# Substitutions in a nanobody directed at a cupin domain

The target is a cupin type-2 domain-containing protein from unclassified Acidobacteriota.

Target sequence: MMLLMRIDRWDVRRDGPLSEAALQRKLQALGYQVTARTYSSGSASPTCTDSKERIEAVVHGLVKVSIDGEAAILTAGDVVYVPRGAVRRVEVVGTNSAHCLEAVYQTDEDEVA

Starting nanobody sequence, numbered sequentially along the chain: DVQLVESGGGLVQAGGSLGLSCAASGTKIALADMGWYRQAPGKQREMVATSDIFIRTTYADSAKGRFTISRDNAKNTVYLQMNSLKPEDTAVYYCNYRKPVTVSGSVDYWGQGTQVTVSS

In silico complex, binder last:
């Protein structure tokens, strides 16, 4: 069943071997500023709303991402788009930590200043 | 306001090639799905090729293998390379910008179009 959330999955035949560096390069090539974040086992982000759209990408681990009442389980190589103003929550699934990349695009010309 | 300006159309002989460009202003294409659509006289507008925010591409069956969509987010421009052109490809080609605004919703913007004519 296909979820309504905008999710992209790494395909090694198309994208090559998955690695943090490879995933970071893909997001940077799209124009995003990328930062890494590790979520401890058993942790969850607060439910929040962000004024900027963003990409959440999983390098390793298993997370449940909830966006505007829709949820999906993401794992290594999965990338999800989070629209501006969406209500978002990230929860680590299972007993292992999750390592993710968060990508924010510079806003239009106004961000340059 | 978002504006899309297509260019590169013209008259070309069958079997030839043509490159279209769509320059966007008022927004960043890195934040949107981009696409090329076409409309021939008496027909409905149809999708030709799309490039989503993850730079994944989809092609209509009629374009697959002959057309290539690409984008340059730094130049805020999307391209359509058309090879092995046929008279059936004659149409006005439109650039489409689709901005996600919610998980399930979006808004569309369209360019004015550029005419492509393929003579036999």
């Amino acid at each position: 069943m296909m979820l309504l959330m905008r999710i992209d999955r790494w395909d090694v035949r198309r994208d090559g071997p998955l690695s943090e560096a490879a995933l970071q390069r893909k997001l940077q090539a799209l124009g995003y500023q990328v930062t890494a974040r590790t979520y401890s086992s058993g942790s969850a982000s607060p439910t929040c709303t962000d004024s900027k759209e963003r990409i959440e990408a999983v390098v390793h681990g298993l997370v449940k991402v909830s966006i505007d009442g829709e949820a999906a389980i993401l794992t290594a190589g999965d990338v999800v788009y989070v629209p501006r103003g969406a209500v978002r929550r990230v929860e680590v699934v299972g007993t292992n930590s999750a390592h993710c990349l968060e990508a924010v695009y510079q806003t239009d010309e106004d961000e340059v200043a | 306001d978002v504006q899309l300006v297509e260019s590169g159309g013209g008259l070309v002989q069958a079997g030839g090639s043509l490159g279209l460009s769509c320059a966007a202003s008022g927004t960043k294409i890195a934040l949107a799905d981009m696409g090329w659509y076409r409309q021939a006289p008496g027909k409905q507008r149809e999708m030709v090729a799309t490039s989503d925010i993850f730079i994944r591409t989809t092609y209509a069956d009629s374009a697959k293998g002959r057309f290539t969509i690409s984008r340059d987010n730094a130049k805020n421009t999307v391209y359509l390379q058309m090879n092995s052109l046929k008279p059936e490809d004659t149409a006005v080609y439109y650039c489409n910008y689709r901005k996600p605004v919610t998980v399930s919703g979006s808004v569309d913007y369209w360019g004015q179009g550029t005419q492509v004519t393929v003579s036999s």

All structures and binding changes described here are computational predictions, not experimental observations.

## The CDR2 and CDR1 contacts

The R56Y variant in CDR2, set against the starting design as the reference, is predicted to be a weaker binder. The binder's R56 packs against target D8 and R14 and forms salt bridges with D8 and D15, despite the nearby positive charges of R14 and K26. With tyrosine, the nanobody has no reliable placement, which suggests that a neutral ring cannot stand in for those charge pairs.

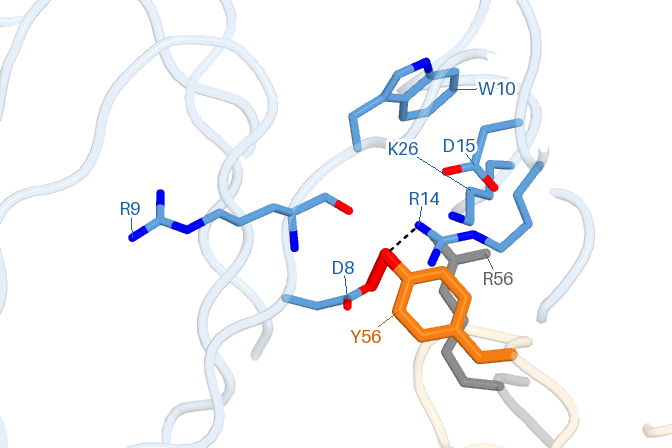
R56Y, with the old side chain in gray, the new one in orange and target residues, including D8, R14, D15 and K26, in blue. In every panel, a dashed line is a polar contact in that particular model; a bond that most other predictions lack is treated as absent in the text.

Once K28E is made in CDR1, the predicted interaction is undermined. The lysine only grazes target Y105 and T107, whereas glutamate packs against Y105, but the binder's V103 loses its contact with target D68. The local gain apparently does not compensate for the other changes, and K28 stays.

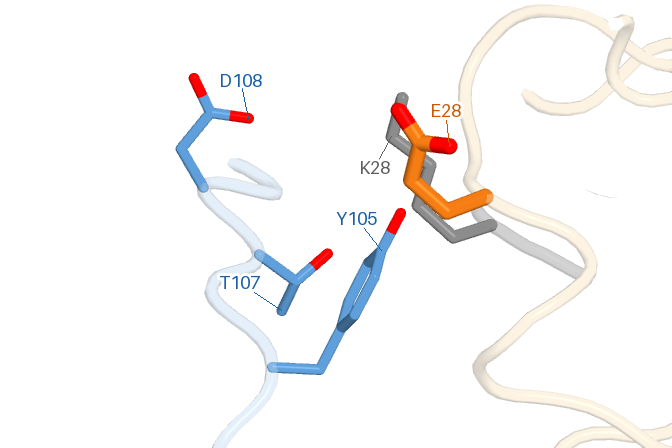
K28E beside target Y105, T107 and D108.

The I55Y variant in the binder's CDR2, modelled in complex with the target, seems no different from the reference as a binder. Either side chain rests on L30 in a target helix. Elsewhere, binder I53 and T102 gain contacts with target R6, and F54 with target I7, while the salt bridges from D33 to target R6 and from R56 to target D15 disappear. These changes may offset one another, and isoleucine is retained.

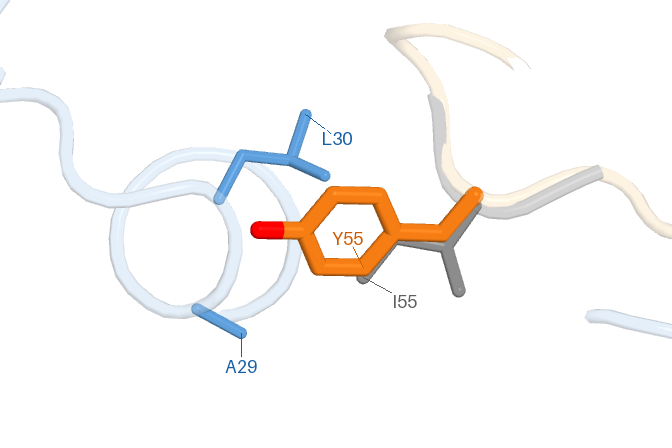
Binder I55Y beside target A29 and L30.

Set against the reference, the R56E variant is predicted to be a far weaker binder. Glutamate brings a negative charge to where arginine pairs with target D8 and D15, and no dependable binding arrangement emerges. Taken with the tyrosine result, this implies that the two aspartates matter more here than the target's basic R14 and K26.

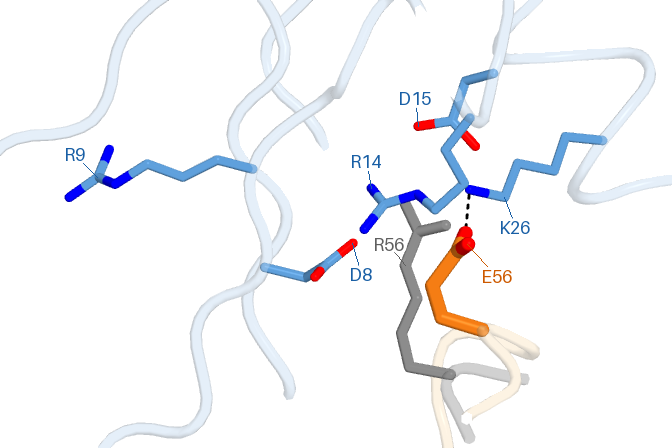
R56E with target D8, R9, R14, D15 and K26.

## CDR3 and the surface around target R6

With S106T made in CDR3, the computed interaction is strengthened, and this variant becomes the reference. Neither serine nor threonine holds a persistent contact with the target, although the binder's F54 gains packing against target I7. The branched threonine might restrict the loop's shape, but the local contacts do not explain the gain.

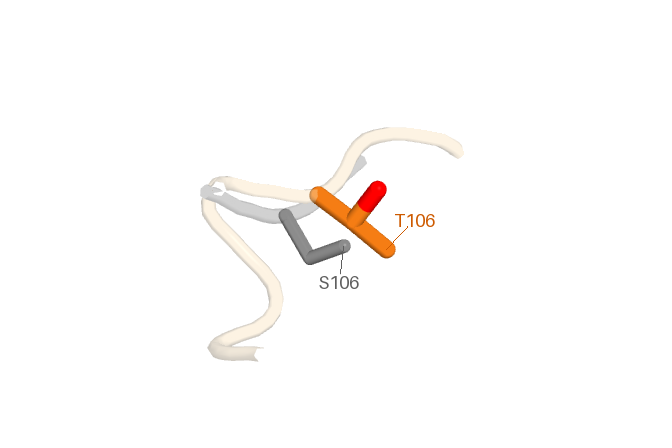
S106T, with no target residue near enough to be drawn.

Modelled with the target, the P100I variant in CDR3 appears to be a stronger binder and is carried forward alongside S106T. Proline only brushes R6 and Y81, both on target strands, whereas isoleucine packs against them. The binder's K99 loses both its salt bridge to target E53 and its proximity to the like-charged R84, and V103 leaves target L4. Fuller coverage of the tyrosine ring and the arginine side chain plausibly outweighs the lost contacts.

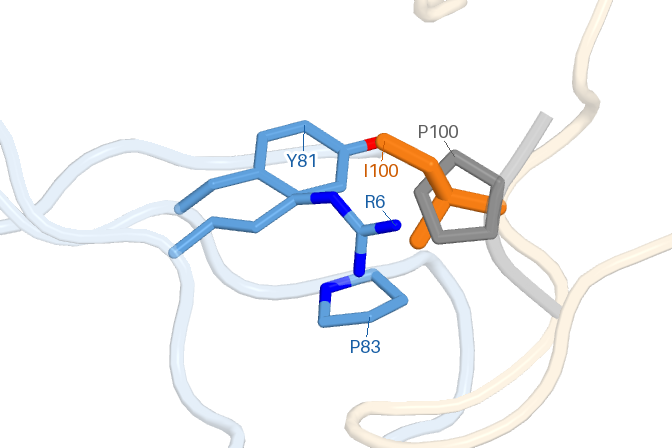
P100I with target R6, Y81 and P83.

The D33R variant in CDR1, compared with this new reference, is expected to bind far more weakly. The binder's D33 forms a salt bridge with target R6, and with arginine in its place the complex cannot be modelled with confidence. The likely cause is the exchange of an attraction for a repulsion between two bulky, positive side chains.

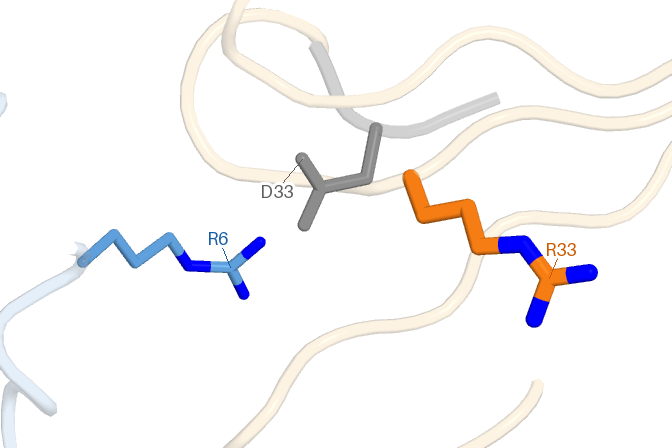
D33R beside target R6.

After K99R is made in CDR3, predicted binding remains about as strong as in the reference. The lysine has no lasting target contact at this stage, while arginine approaches the similarly charged target R84. The nanobody shifts, so that I53 meets target R6 and N73 hydrogen-bonds to the backbone of target L30, but I100 parts from target R6 and Y81, and V103 from target I67. The exchange seems even, and K99 is kept.

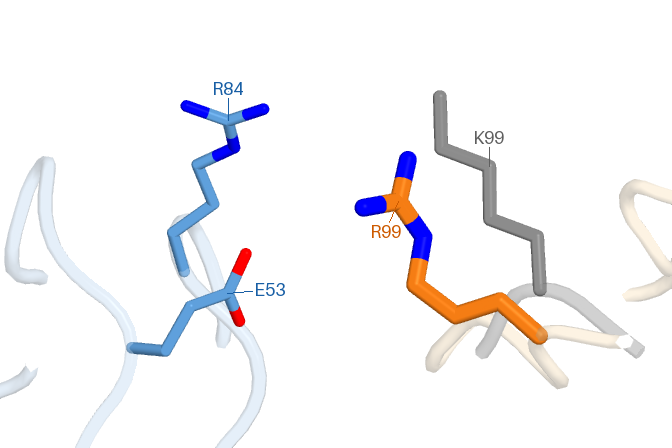
K99R with target E53 and R84.

The G105R variant in the binder's CDR3 is seemingly a stronger binder in the modelled complex, and it becomes the reference. Neither glycine nor arginine engages the target steadily, but the nearby V103 gains packing against target P83. The benefit may be indirect, since replacing a flexible glycine can narrow the range of conformations a loop adopts.

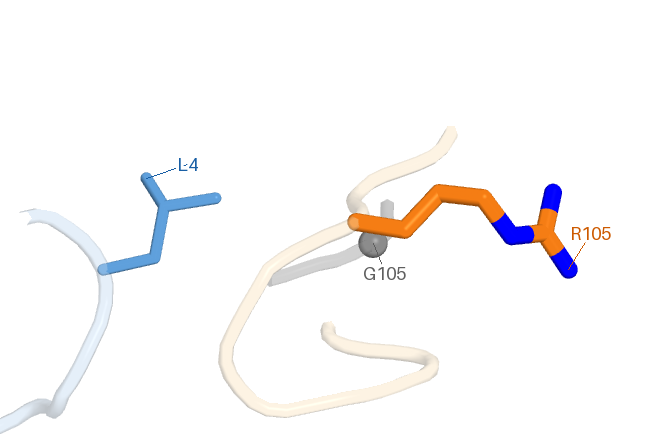
Binder G105R near target L4.

Against that reference, the D33G variant is predicted to be a weaker binder. Glycine has no side chain to pair with target R6, so the salt bridge vanishes, and the contact between binder V103 and target P83 goes too. Because glycine introduces no repelling charge, the result suggests that the aspartate contributes in its own right.

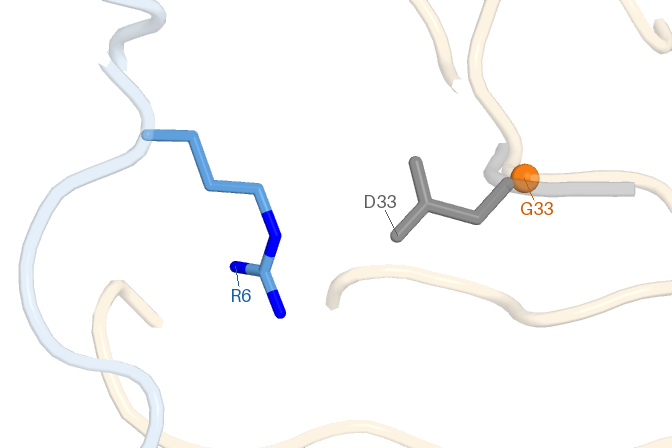
D33G beside target R6.

Once D33N is made, the modelled interaction is weakened. Asparagine is close to aspartate in size and shape, yet it makes only a glancing contact with target R6, and binder V103 again loses target P83. The substitutions at this position together point to the negative charge as the useful property, and D33 remains.

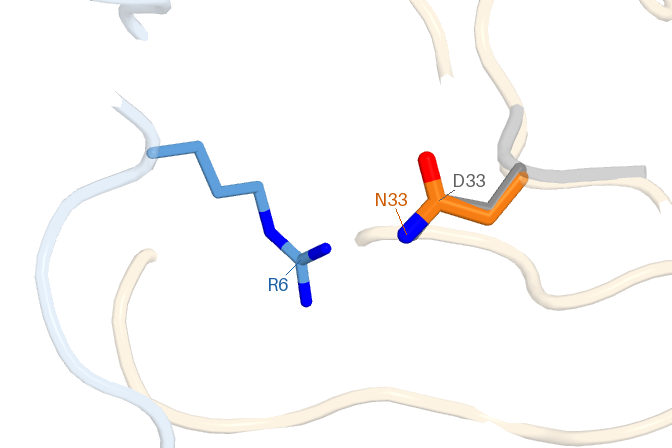
D33N beside target R6.

## The packing surface and its margins

The L31I variant in CDR1, modelled on the target, appears to bind about as well as the reference. Both isomers lie against the target loop residues E53 and Y105, so this site seems tolerant of where the side chain branches. Binder F54 gains a contact with target I55, and N73 a hydrogen bond to the backbone of target L30, without evident benefit. Leucine is retained.

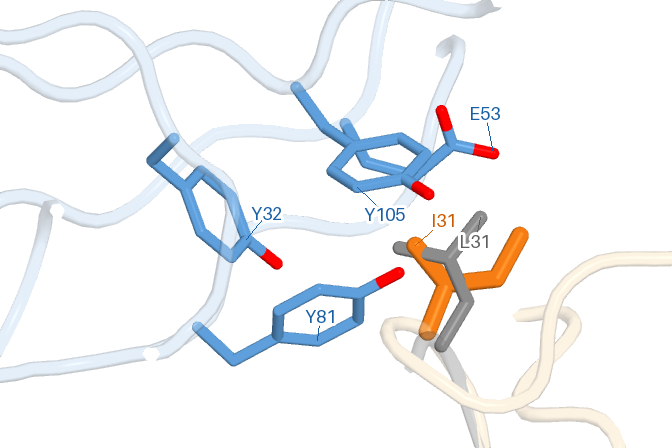
L31I among target Y32, E53, Y81 and Y105.

The F54D variant in CDR2, set against the reference, is a far weaker binder in the prediction. The phenylalanine ring lies across target strand residues R6, I7, D8, V79 and Y81, whereas the aspartate variant finds no convincing position on the target. A small charged group probably cannot replace that broad packing, and it may also be repelled by target D8.

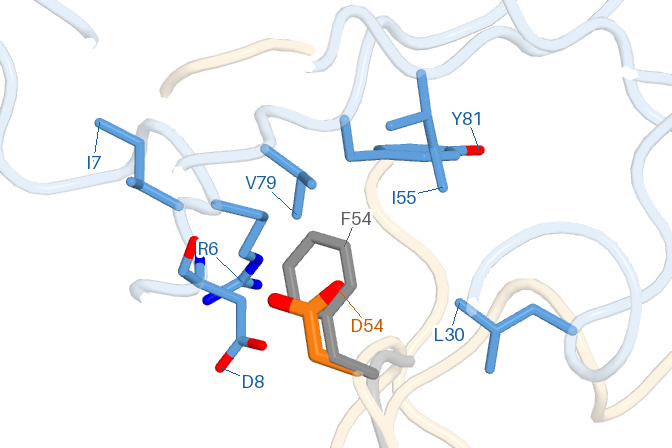
F54D laid onto the reference pose, with target residues including R6, I7, D8, V79 and Y81.

With K28R made in CDR1, the predicted interaction is preserved at about the reference level. Lysine skims target Y105, T107 and V112, arginine skims only Y105, and binder V103 loses target P83. A peripheral position plausibly accepts either basic residue, and the substitution is not carried forward.

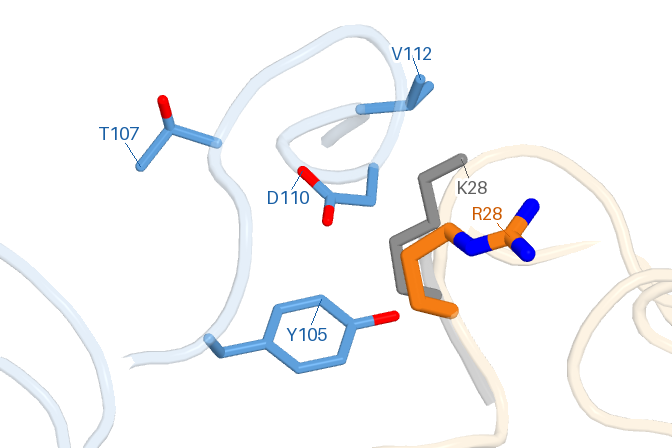
K28R with target Y105, T107, D110 and V112.

In the modelled complex, the R105K variant in the binder's CDR3 is seemingly no different as a binder. Neither residue keeps a stable contact with the target. This fits the idea that replacing glycine matters more than any feature unique to arginine, although a role for the shared positive charge cannot be excluded. R105 stays.

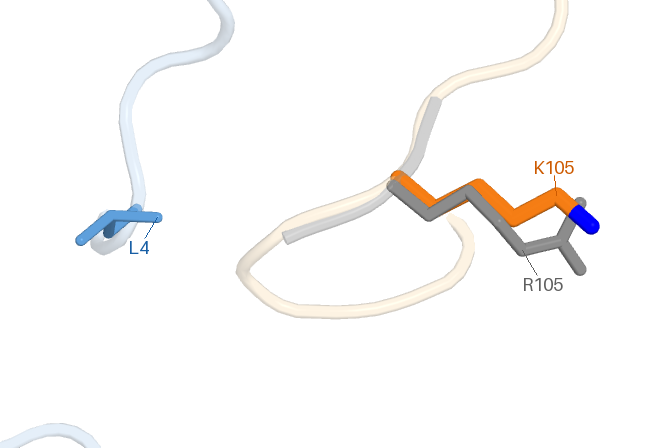
Binder R105K near target L4.

The L31Q variant, compared with the reference, is predicted to be a far weaker binder. Glutamine still packs against target E53 and Y105 and even adds a hydrogen bond to E53, so the contacts alone do not account for the loss. Given that isoleucine is tolerated, one inference is that the site favors a nonpolar side chain, and that stripping water from an amide costs more than the hydrogen bond returns.

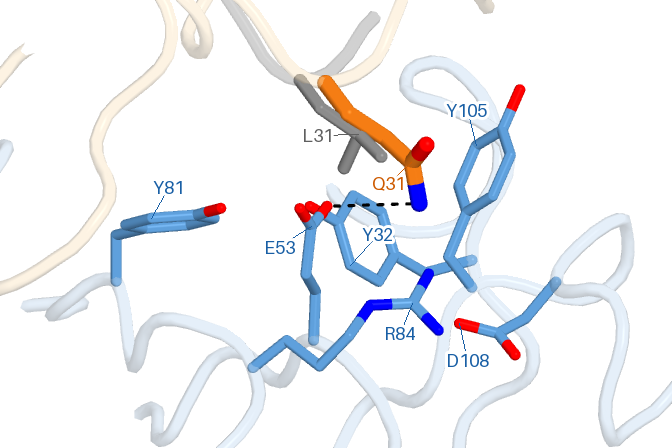
L31Q among target residues including Y32, E53, Y81 and Y105.

## The interface as a whole

The best design carries P100I, G105R and S106T, all in CDR3. It is predicted to bind far better than the starting nanobody, and its interface is modelled with confidence.

Final sequence: DVQLVESGGGLVQAGGSLGLSCAASGTKIALADMGWYRQAPGKQREMVATSDIFIRTTYADSAKGRFTISRDNAKNTVYLQMNSLKPEDTAVYYCNYRKIVTVSRTVDYWGQGTQVTVSS

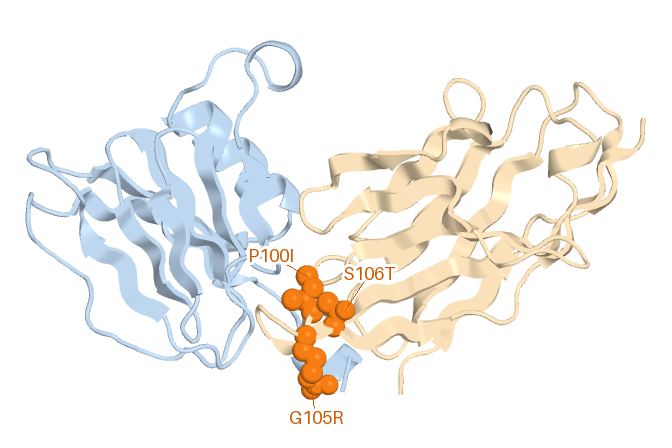
The whole final complex, with the target in pale blue, the binder in pale orange and the side chains that differ from the start as orange spheres.

The predictions favor a binder that combines specific charge pairs with broad nonpolar packing. The charges are an aspartate at position 33 for target R6 and an arginine at position 56 for target D8 and D15. The packing comes from phenylalanine at 54 across the target strands, isoleucine at 100 against target R6 and Y81, and leucine or isoleucine at 31 against target E53 and Y105. Around these, binder A30, I53 and I55 meet target Y105, Y81 and L30 respectively, while V103 lies against target M5, I67, E70 and P83. Arginine or lysine at binder position 105 and threonine at 106 are also favored, perhaps through their effect on the loop.

The predictions argue against neutralizing the charges at 33 and 56, and still more against reversing them. They also disfavor an acidic residue at 28 or 54, and a polar amide at 31 even when it offers a new hydrogen bond.